# Fitting an antibody to a helix-turn-helix protein

A surface that mixes greasy side chains with charges of both signs poses a chemical problem: a binder must cover the former without leaving the latter buried and unpaired. Here that surface belonged to a DNA-binding helix-turn-helix protein, and the binder was an antibody Fv. All structures were computer models, and all outcomes were predicted from them rather than measured.

Target: MNRFRVRSGALEKIMQERFLSVLELSKISGLSRPSLYSIINEKVSYVRVANCKKLADALEVSVEDIFFIENDDR

Starting design: VH: EVQLVESGGGLIQPGGSLRLSCAASGFTLSSYGMSWVRQAPGKGLEWVSVIYLRGIISYADSVKGRFTISRDNSKNTLYLQMNSLRAEDTAVYYCARLSMVYGMDVWGQGTTVTVSS VL: DIQLTQSPSFLSASVGDRVTITCRASQGSKKALAWYQQKPGKAPKLLIYAASSLQSGVPSRFSGSGSGTEFTLTISSLQPEDFATYYCLHYWDVPTFGLGTKVEIK

Co-folded model of the target and the binder:
């Protein structure tokens, strides 16, 4: 089961390097500002694949630049 | 050497219009976000509008639909078109340069808008 | 939008006092928090950016700390020129100012 977790600080670093505000990223990615804050502040353990792809596509980076796959052994 | 100079303030009746200008010198306006911030007499700072360097714009709810922020990069100048003015729009209006690193690091001295019935 | 709660609204202090002003954000803002000083009739002046970085030309008695939702501005030894109103600003999203803290002479 693929479960995507944000790399601590990765999204913030990309935003700082590109001078992107949260409002701007929300508009180019289609994610709401509350969703972005949840990801940035790591308030959620996992991010849905669709949202990972939206962020990666908007920033023109790979999903793995922002997220990593965490194995969940049950 | 980095400066912002506002102009275009004045006395206007409710329902009237004004256009504020903010002339930038010492830096390229299109390389930064720019913001309008106002301060009513005896009150605190209130963000009004922003234009980010990529051209994305946002407004405070209190001015949305009445105010329009724009810039003319060839003149290195920021504008605020204010329509349907109300008494509560009475304030000193500042323009400020916005950086995602430094915040609002450069401010003009402000231009006063008075809307009186 | 992020809301900032700034406290206290005013304080009375004497020259030489240590002064602390607090700004709380309704959402985590990481370190995108700035502090401004404003004197009557003047534009605000940037003191601290990125929560704790001192702006060029600002005296070292000013310091900032915090991350996430809780931020402080500290003046280690208040000087006569420090009697002013202070504002916090969140700037990584729609810019948002705190309501201000007026520092008055006791």
């Amino acid at each position: 089961m693929n479960r995507f977790r944000v790399r601590s600080g990765a999204l913030e670093k990309i935003m700082q390097e590109r001078f992107l505000s949260v409002l701007e990223l929300s508009k180019i990615s289609g994610l709401s500002r509350p969703s972005l804050y949840s990801i940035i502040n790591e308030k959620v353990s996992y991010v849905r694949v669709a949202n990972c792809k939206k962020l990666a596509d908007a920033l023109e980076v790979s999903v793995e630049d922002i997220f990593f796959i965490e194995n969940d052994d049950r | 050497e980095v400066q912002l100079v506002e102009s275009g303030g004045g006395l206007i009746q409710p329902g009237g219009s004004l256009r504020l200008s903010c002339a930038a010198s010492g830096f390229t306006l299109s390389s930064y976000g720019m913001s309008w911030v106002r301060q009513a007499p005896g009150k605190g700072l209130e963000w009004v509008s922003v234009i980010y360097l990529r051209g994305i714009i946002s407004y405070a709810d209190s001015v949305k639909g009445r105010f329009t922020i724009s810039r003319d990069n060839s003149k290195n100048t920021l504008y605020l078109q204010m329509n349907s003015l109300r008494a509560e729009d009475t304030a000193v209006y500042y323009c400020a340069r916005l950086s995602m690193v430094y915040g609002m690091d450069v401010w003009g001295q402000g231009t006063t808008v008075t809307v009186s019935s | 939008d992020i809301q900032l709660t700034q406290s206290p609204s005013f304080l009375s202090a004497s020259v030489g006092d240590r002064v602390t002003i607090t700004c709380r954000a309704s959402q985590g803002s990481k370190k995108a928090l700035a502090w401004y000083q404003q004197k009557p009739g003047k534009a605000p002046k940037l003191l601290i950016y990125a929560a704790s970085s001192l702006q060029s030309g600002v005296p070292s008695r000013f310091s900032g700390s915090g991350s996430g939702t809780e931020f402080t501005l500290t003046i280690s030894s208040l000087q006569p020129e420090d009697f002013a109103t202070y504002y916090c600003l969140h700037y990584w999203d729609v810019p948002t100012f705190g309501l201000g803290t007026k520092v008055e002479i006791k």

The prefixes H: and L: mark the antibody's heavy and light chains, and target residues have no prefix. Numbering is sequential along each chain.

At the start, the heavy chain lay against the stretch from Arg18 to Lys27, while the light chain met Val22 and reached residues including Glu12, Arg33 and Tyr37. Each mutant was built from and compared with the reference, the best design so far.

## 1. L:D93F

L:Asp93, in CDR-L3, formed a salt bridge with Arg33, hydrogen-bonded to Tyr37 and the Leu23 backbone, and rested against Val22. Phenylalanine in its place was predicted to be damaging. No reliable binding pose emerged, probably because the ring could make none of those polar bonds.

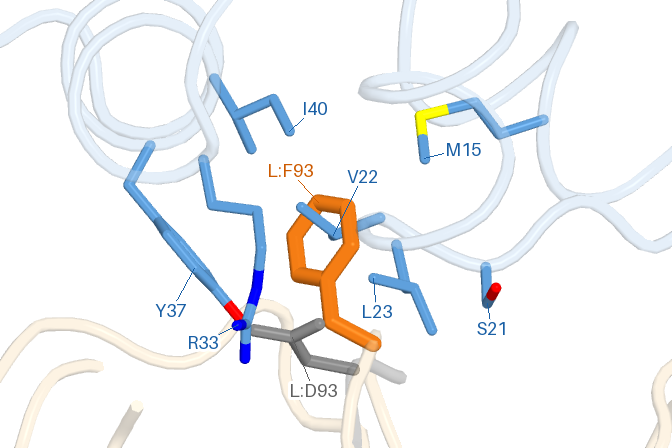
L:D93F laid onto the reference pose near Val22, Leu23, Arg33 and Tyr37, with the old side chain gray, the new one orange and target residues blue. Each close-up shows one of several predicted models, with close polar atoms joined by dashes; the text goes by what most predictions agree on, which may be fewer bonds.

## 2. L:A32N

L:Ala32, in CDR-L1, had no consistent contact with the target. With asparagine there, the mutant was superior by the score and became the reference. The new amide found no steady partner either, so the contacts did not explain the gain.

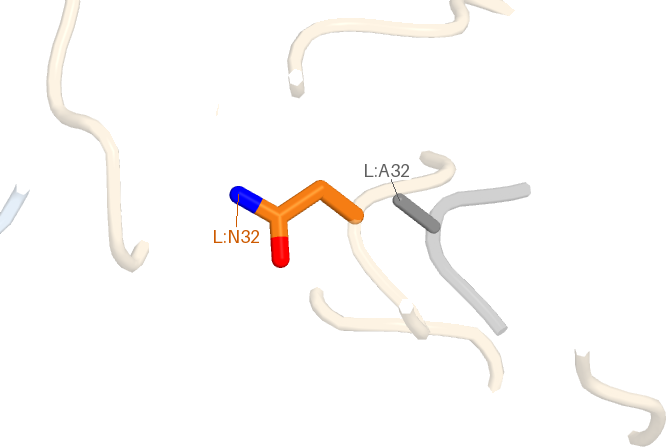
L:A32N, with no target residue close enough to draw.

## 3. H:S58F/H:V101P/L:K30G

H:Ser58 in CDR-H2 grazed Leu23, H:Val101 in CDR-H3 lay against Phe19, and L:Lys30 in CDR-L1 touched Glu12. Changing them to phenylalanine, proline and glycine made binding less likely, by the model. The complex could not be placed with confidence. Added bulk or altered loop flexibility might have been responsible, but no single edit could be blamed.

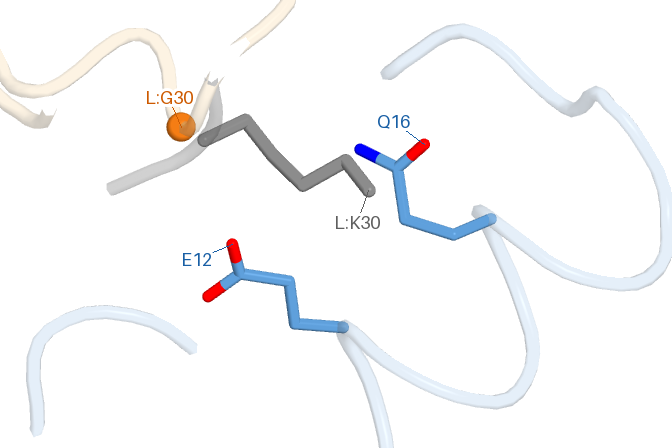
L:K30G beside Glu12 and Gln16.

## 4. L:H90V

Valine replaced L:His90, a CDR-L3 residue that only brushed Tyr37. The result was inferior by the score. Valine made no steady target contact, while L:Ile2 lost Tyr37 and L:Trp92 lost Glu12, suggesting a shift in how the light chain sat.

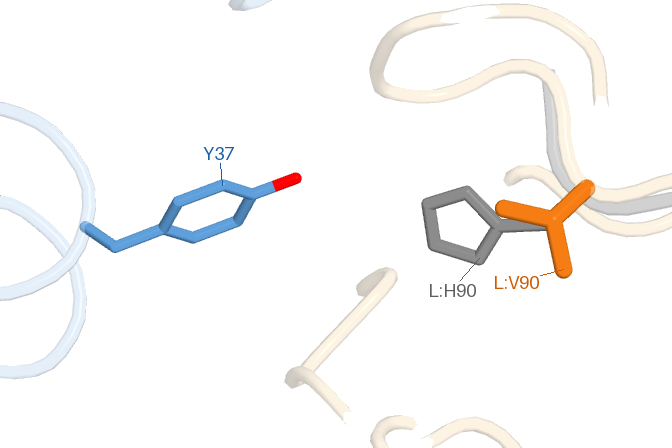
L:H90V beside Tyr37.

## 5. H:L53A

H:Leu53, in CDR-H2, had no lasting target contact and was trimmed to alanine. The edit was predicted to be advantageous and was carried forward. Alanine also stayed clear of the target, but L:Asp93 now packed against Arg33, its salt-bridge partner. Any benefit was presumably indirect.

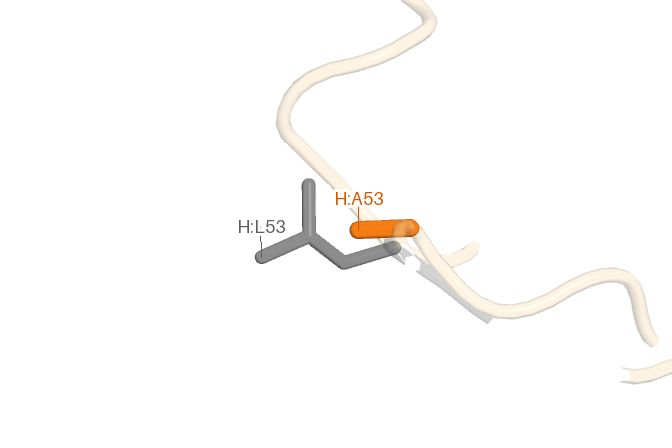
H:L53A, with no target residue within drawing range.

## 6. H:Y52N

The ring of H:Tyr52, in CDR-H2, covered Ser21, Leu23 and Glu24. By the model, the asparagine mutant was far less likely to bind. It had no dependable pose, plausibly because a small amide could not replace the broad aromatic surface.

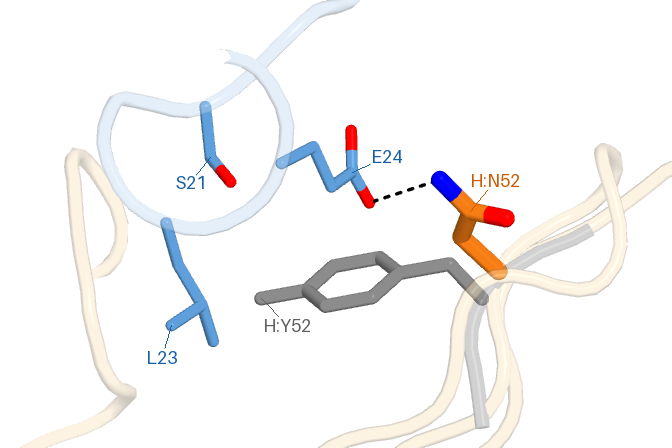
H:Y52N beside Ser21, Leu23 and Glu24.

## 7. L:G28H

L:Gly28, in CDR-L1, skimmed Tyr37 and Asn41. Histidine was predicted to be tolerated, with no clear change, and the reference stood. The imidazole leaned on Asn41, but packing was lost between L:Trp92 and Tyr37 and between L:Asp93 and Arg33. These effects may have cancelled.

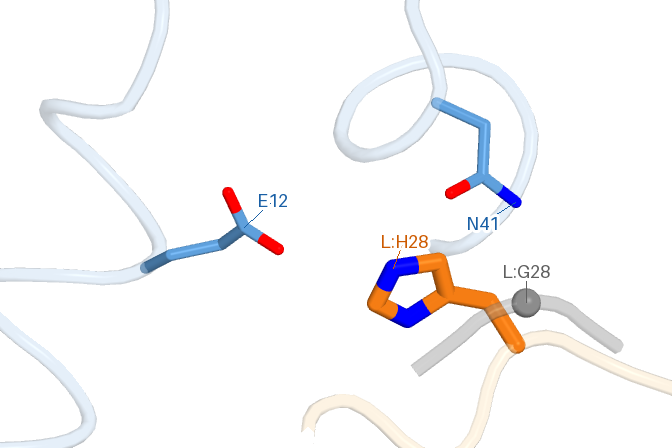
L:G28H with Glu12 and Asn41.

## 8. H:S58M

H:Ser58, which lay against Leu23 in this reference, became methionine. The mutant was far inferior by the score. Methionine still touched Leu23 and L:Gln27 gained a hydrogen bond to Asn41, but the packing contacts lost in mutant 7 disappeared again. Since those losses had been tolerated there, they hardly explained the drop; a long side chain may have crowded this spot.

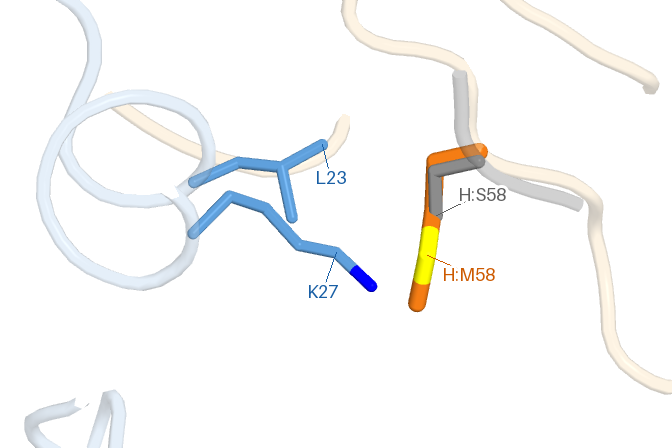
H:S58M beside Leu23 and Lys27.

## 9. L:D93N

L:Asp93, still bonded to Arg33, Tyr37 and the Leu23 backbone, was exchanged for its amide counterpart. The edit was predicted to be severely damaging, and no trustworthy pose was found. Because asparagine has nearly the shape of aspartate, the result pointed to the negative charge as the needed feature.

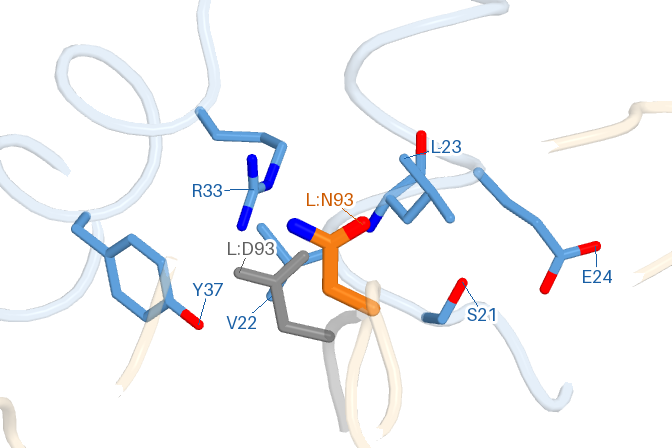
L:D93N laid onto the reference pose near Val22, Leu23, Arg33 and Tyr37.

## 10. L:K30Y

L:Lys30 had begun in a salt bridge with Glu12 but by now had no steady target contact. Tyrosine made the mutant more likely to bind, by the model, and it became the reference. The ring settled against Glu12 and Gln16, L:Asn32 hydrogen-bonded to Gln16, and H:Ile56 reached Ile28. This wider coverage apparently outweighed the lost packing of L:Trp92 on Tyr37 and L:Asp93 on Arg33.

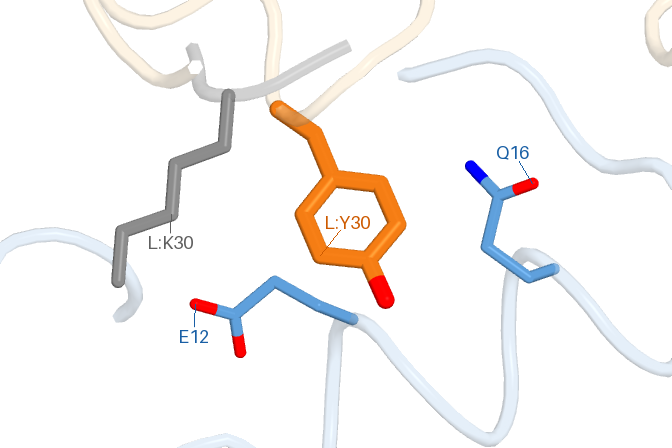
L:K30Y beside Glu12 and Gln16.

## 11. L:V94F

L:Val94, in CDR-L3, rested on Leu23. The phenylalanine mutant was about level by the score and was not adopted. Its ring kept the Leu23 contact and extended to Arg33, suggesting room for a larger nonpolar group but little reward for one.

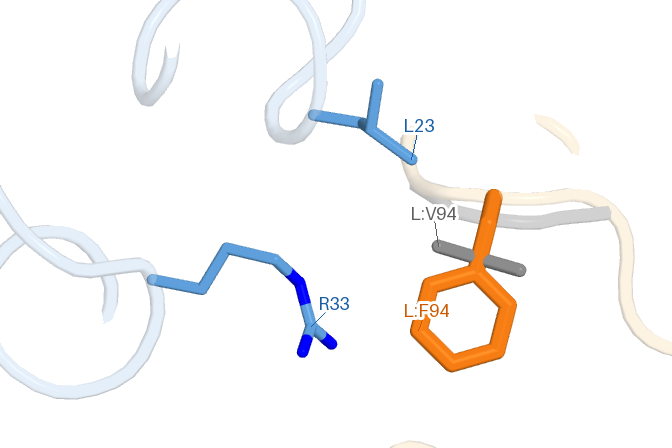
L:V94F beside Leu23 and Arg33.

## 12. L:V94D

The same valine, against Leu23, was next changed to aspartate. Binding became far less likely, by the model. Aspartate formed a salt bridge with Arg33 but gave up Leu23, and H:Ile56 lost Ile28. Arg33 already had acidic partners in L:Asp1 and L:Asp93, so another probably could not repay the lost hydrophobic contact.

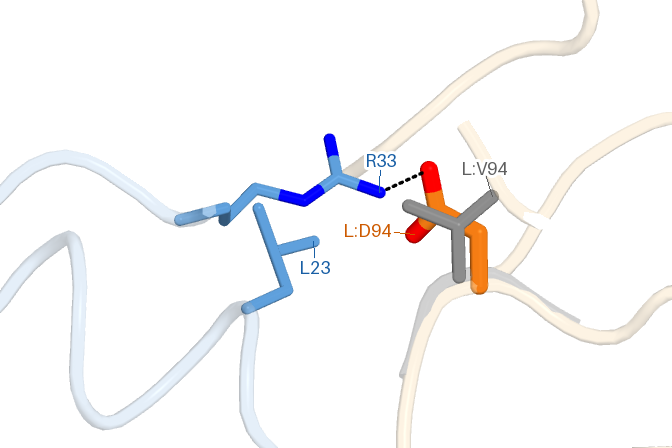
L:V94D beside Leu23 and Arg33.

## 13. H:I56L

H:Ile56, in CDR-H2, lay across Glu24, Lys27 and Ile28. Its isomer leucine was predicted to be strongly damaging. The new side chain touched Leu23 instead of Ile28. H:Arg54 gained a hydrogen bond to the Phe19 backbone, while L:Asp93 lost its bond to the Leu23 backbone. Moving one methyl branch may thus have disturbed the fit of both chains.

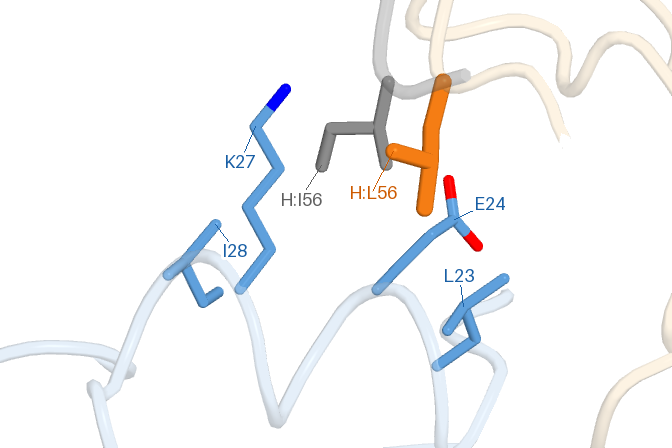
H:I56L among Leu23, Glu24, Lys27 and Ile28.

## 14. L:D93F

The edit of mutant 1 recurred in the current reference, where L:Asp93 retained its bonds to Arg33, Tyr37 and the Leu23 backbone. This mutant was far inferior by the score and again lacked a credible pose. The intervening gains had evidently not made the carboxylate dispensable.

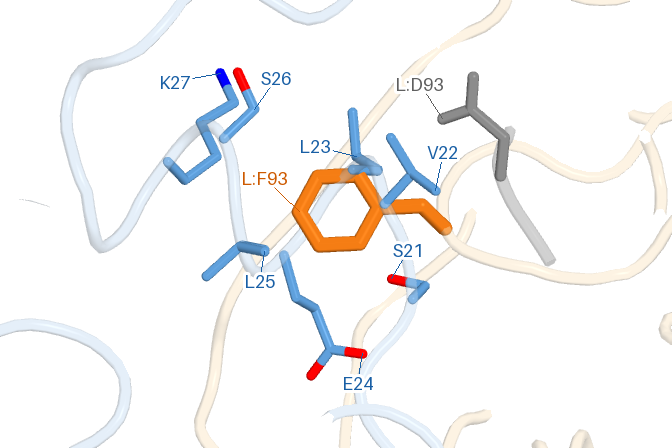
L:D93F laid onto the reference pose, with Ser21 through Lys27.

## 15. H:Y52K/H:I56R/H:S58I

In CDR-H2, H:Tyr52 covered Ser21, Leu23 and Glu24, H:Ile56 met Glu24, Lys27 and Ile28, and H:Ser58 brushed Leu23. With lysine, arginine and isoleucine in their places, the mutant was far less likely to bind, by the model. Its pose was too uncertain to interpret. Lost packing may have outweighed any attraction to Glu24, though the edits' effects could not be separated.

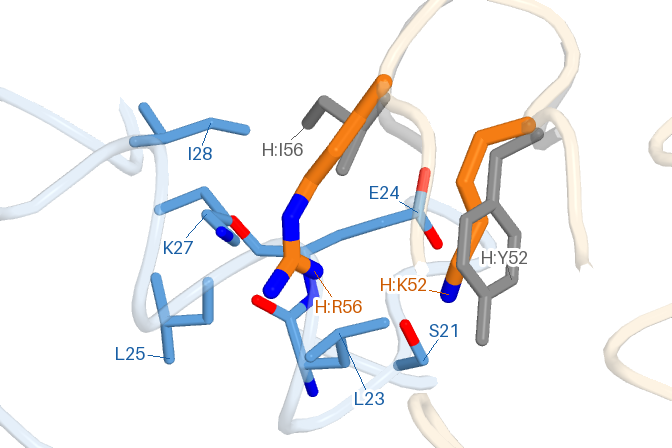
H:Y52K/H:I56R laid onto the reference pose near Ser21, Leu23, Glu24, Lys27 and Ile28.

## 16. H:V101P/L:L33F/L:H90V

H:Val101 touched Phe19, L:Leu33 in CDR-L1 had no steady target contact, and L:His90 grazed Tyr37. Together, proline, phenylalanine and valine were predicted to be advantageous, and all were carried forward. Proline kept the Phe19 contact, neither light-chain residue engaged the target, and H:Ile56 lost Ile28, so the contacts offered no explanation. Loop shape or internal packing may have improved. Although H:V101P and L:H90V had appeared in inferior mutants, the background now differed, so L:L33F could not take sole credit.

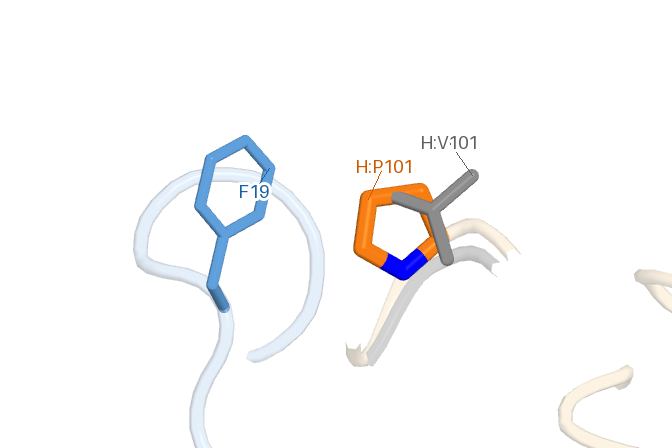
H:V101P beside Phe19.

## 17. L:D93A

L:Asp93, which touched Val22 and bonded to Arg33, Tyr37 and the Leu23 backbone, was shortened to alanine. The edit was predicted to be highly damaging. No convincing pose remained, consistent with a need for the carboxylate whatever the size of its replacement.

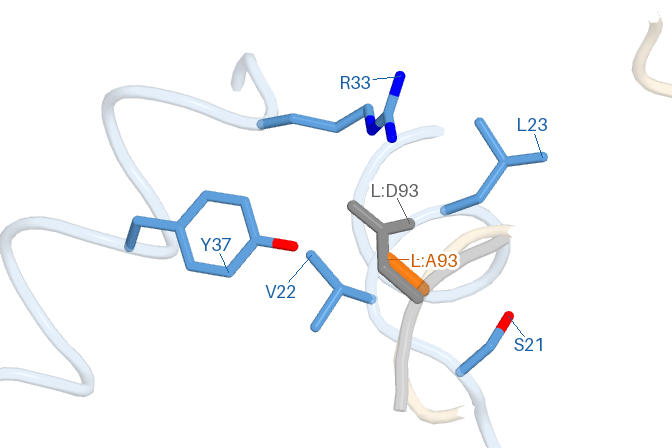
L:D93A laid onto the reference pose near Val22, Leu23, Arg33 and Tyr37.

## What the target wants from a binder

The best design was mutant 16, carrying H:L53A/H:V101P/L:K30Y/L:A32N/L:L33F/L:H90V. It was far superior to the start by the score, and its interface was predicted with moderate confidence.

Final design: VH: EVQLVESGGGLIQPGGSLRLSCAASGFTLSSYGMSWVRQAPGKGLEWVSVIYARGIISYADSVKGRFTISRDNSKNTLYLQMNSLRAEDTAVYYCARLSMPYGMDVWGQGTTVTVSS VL: DIQLTQSPSFLSASVGDRVTITCRASQGSYKNFAWYQQKPGKAPKLLIYAASSLQSGVPSRFSGSGSGTEFTLTISSLQPEDFATYYCLVYWDVPTFGLGTKVEIK

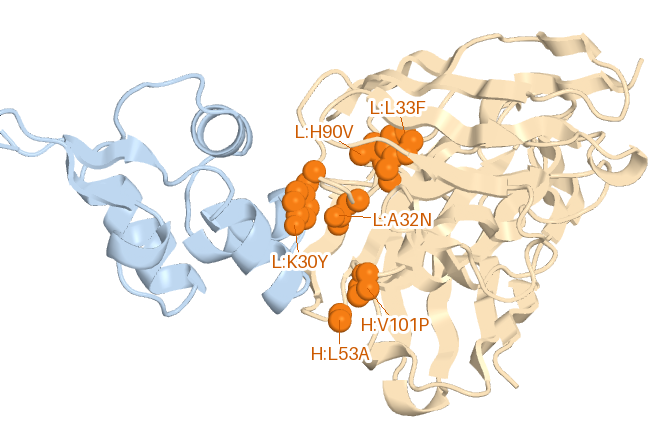
The final complex, with the target pale blue, the binder pale orange and side chains that differ from the start as orange spheres.

The predictions favored an interface anchored by L:Asp93, whose carboxylate joined Arg33, Tyr37 and the Leu23 backbone. Around Leu23 and Glu24, they favored the aromatic H:Tyr52, the β-branched H:Ile56, a small residue at H:58 and a nonpolar one at L:94. Near Glu12 and Gln16, they preferred tyrosine to lysine at L:30, with L:Asn32 supplying a hydrogen bond.

Other modelled contacts persisted but were never tested by an edit. L:Trp92 covered Met15, Val22 and Ile40, H:Met100 lay on Phe19 and Leu20, H:Arg54 paired with Glu24, and L:Asp1 paired with Arg33.

The predictions argued against removing the charge at L:93, giving up the ring at H:52, changing the branching at H:56, lengthening H:58, or trading the Leu23 contact at L:94 for another salt bridge. They favored preserving this core while varying its rim and the loop residues behind it.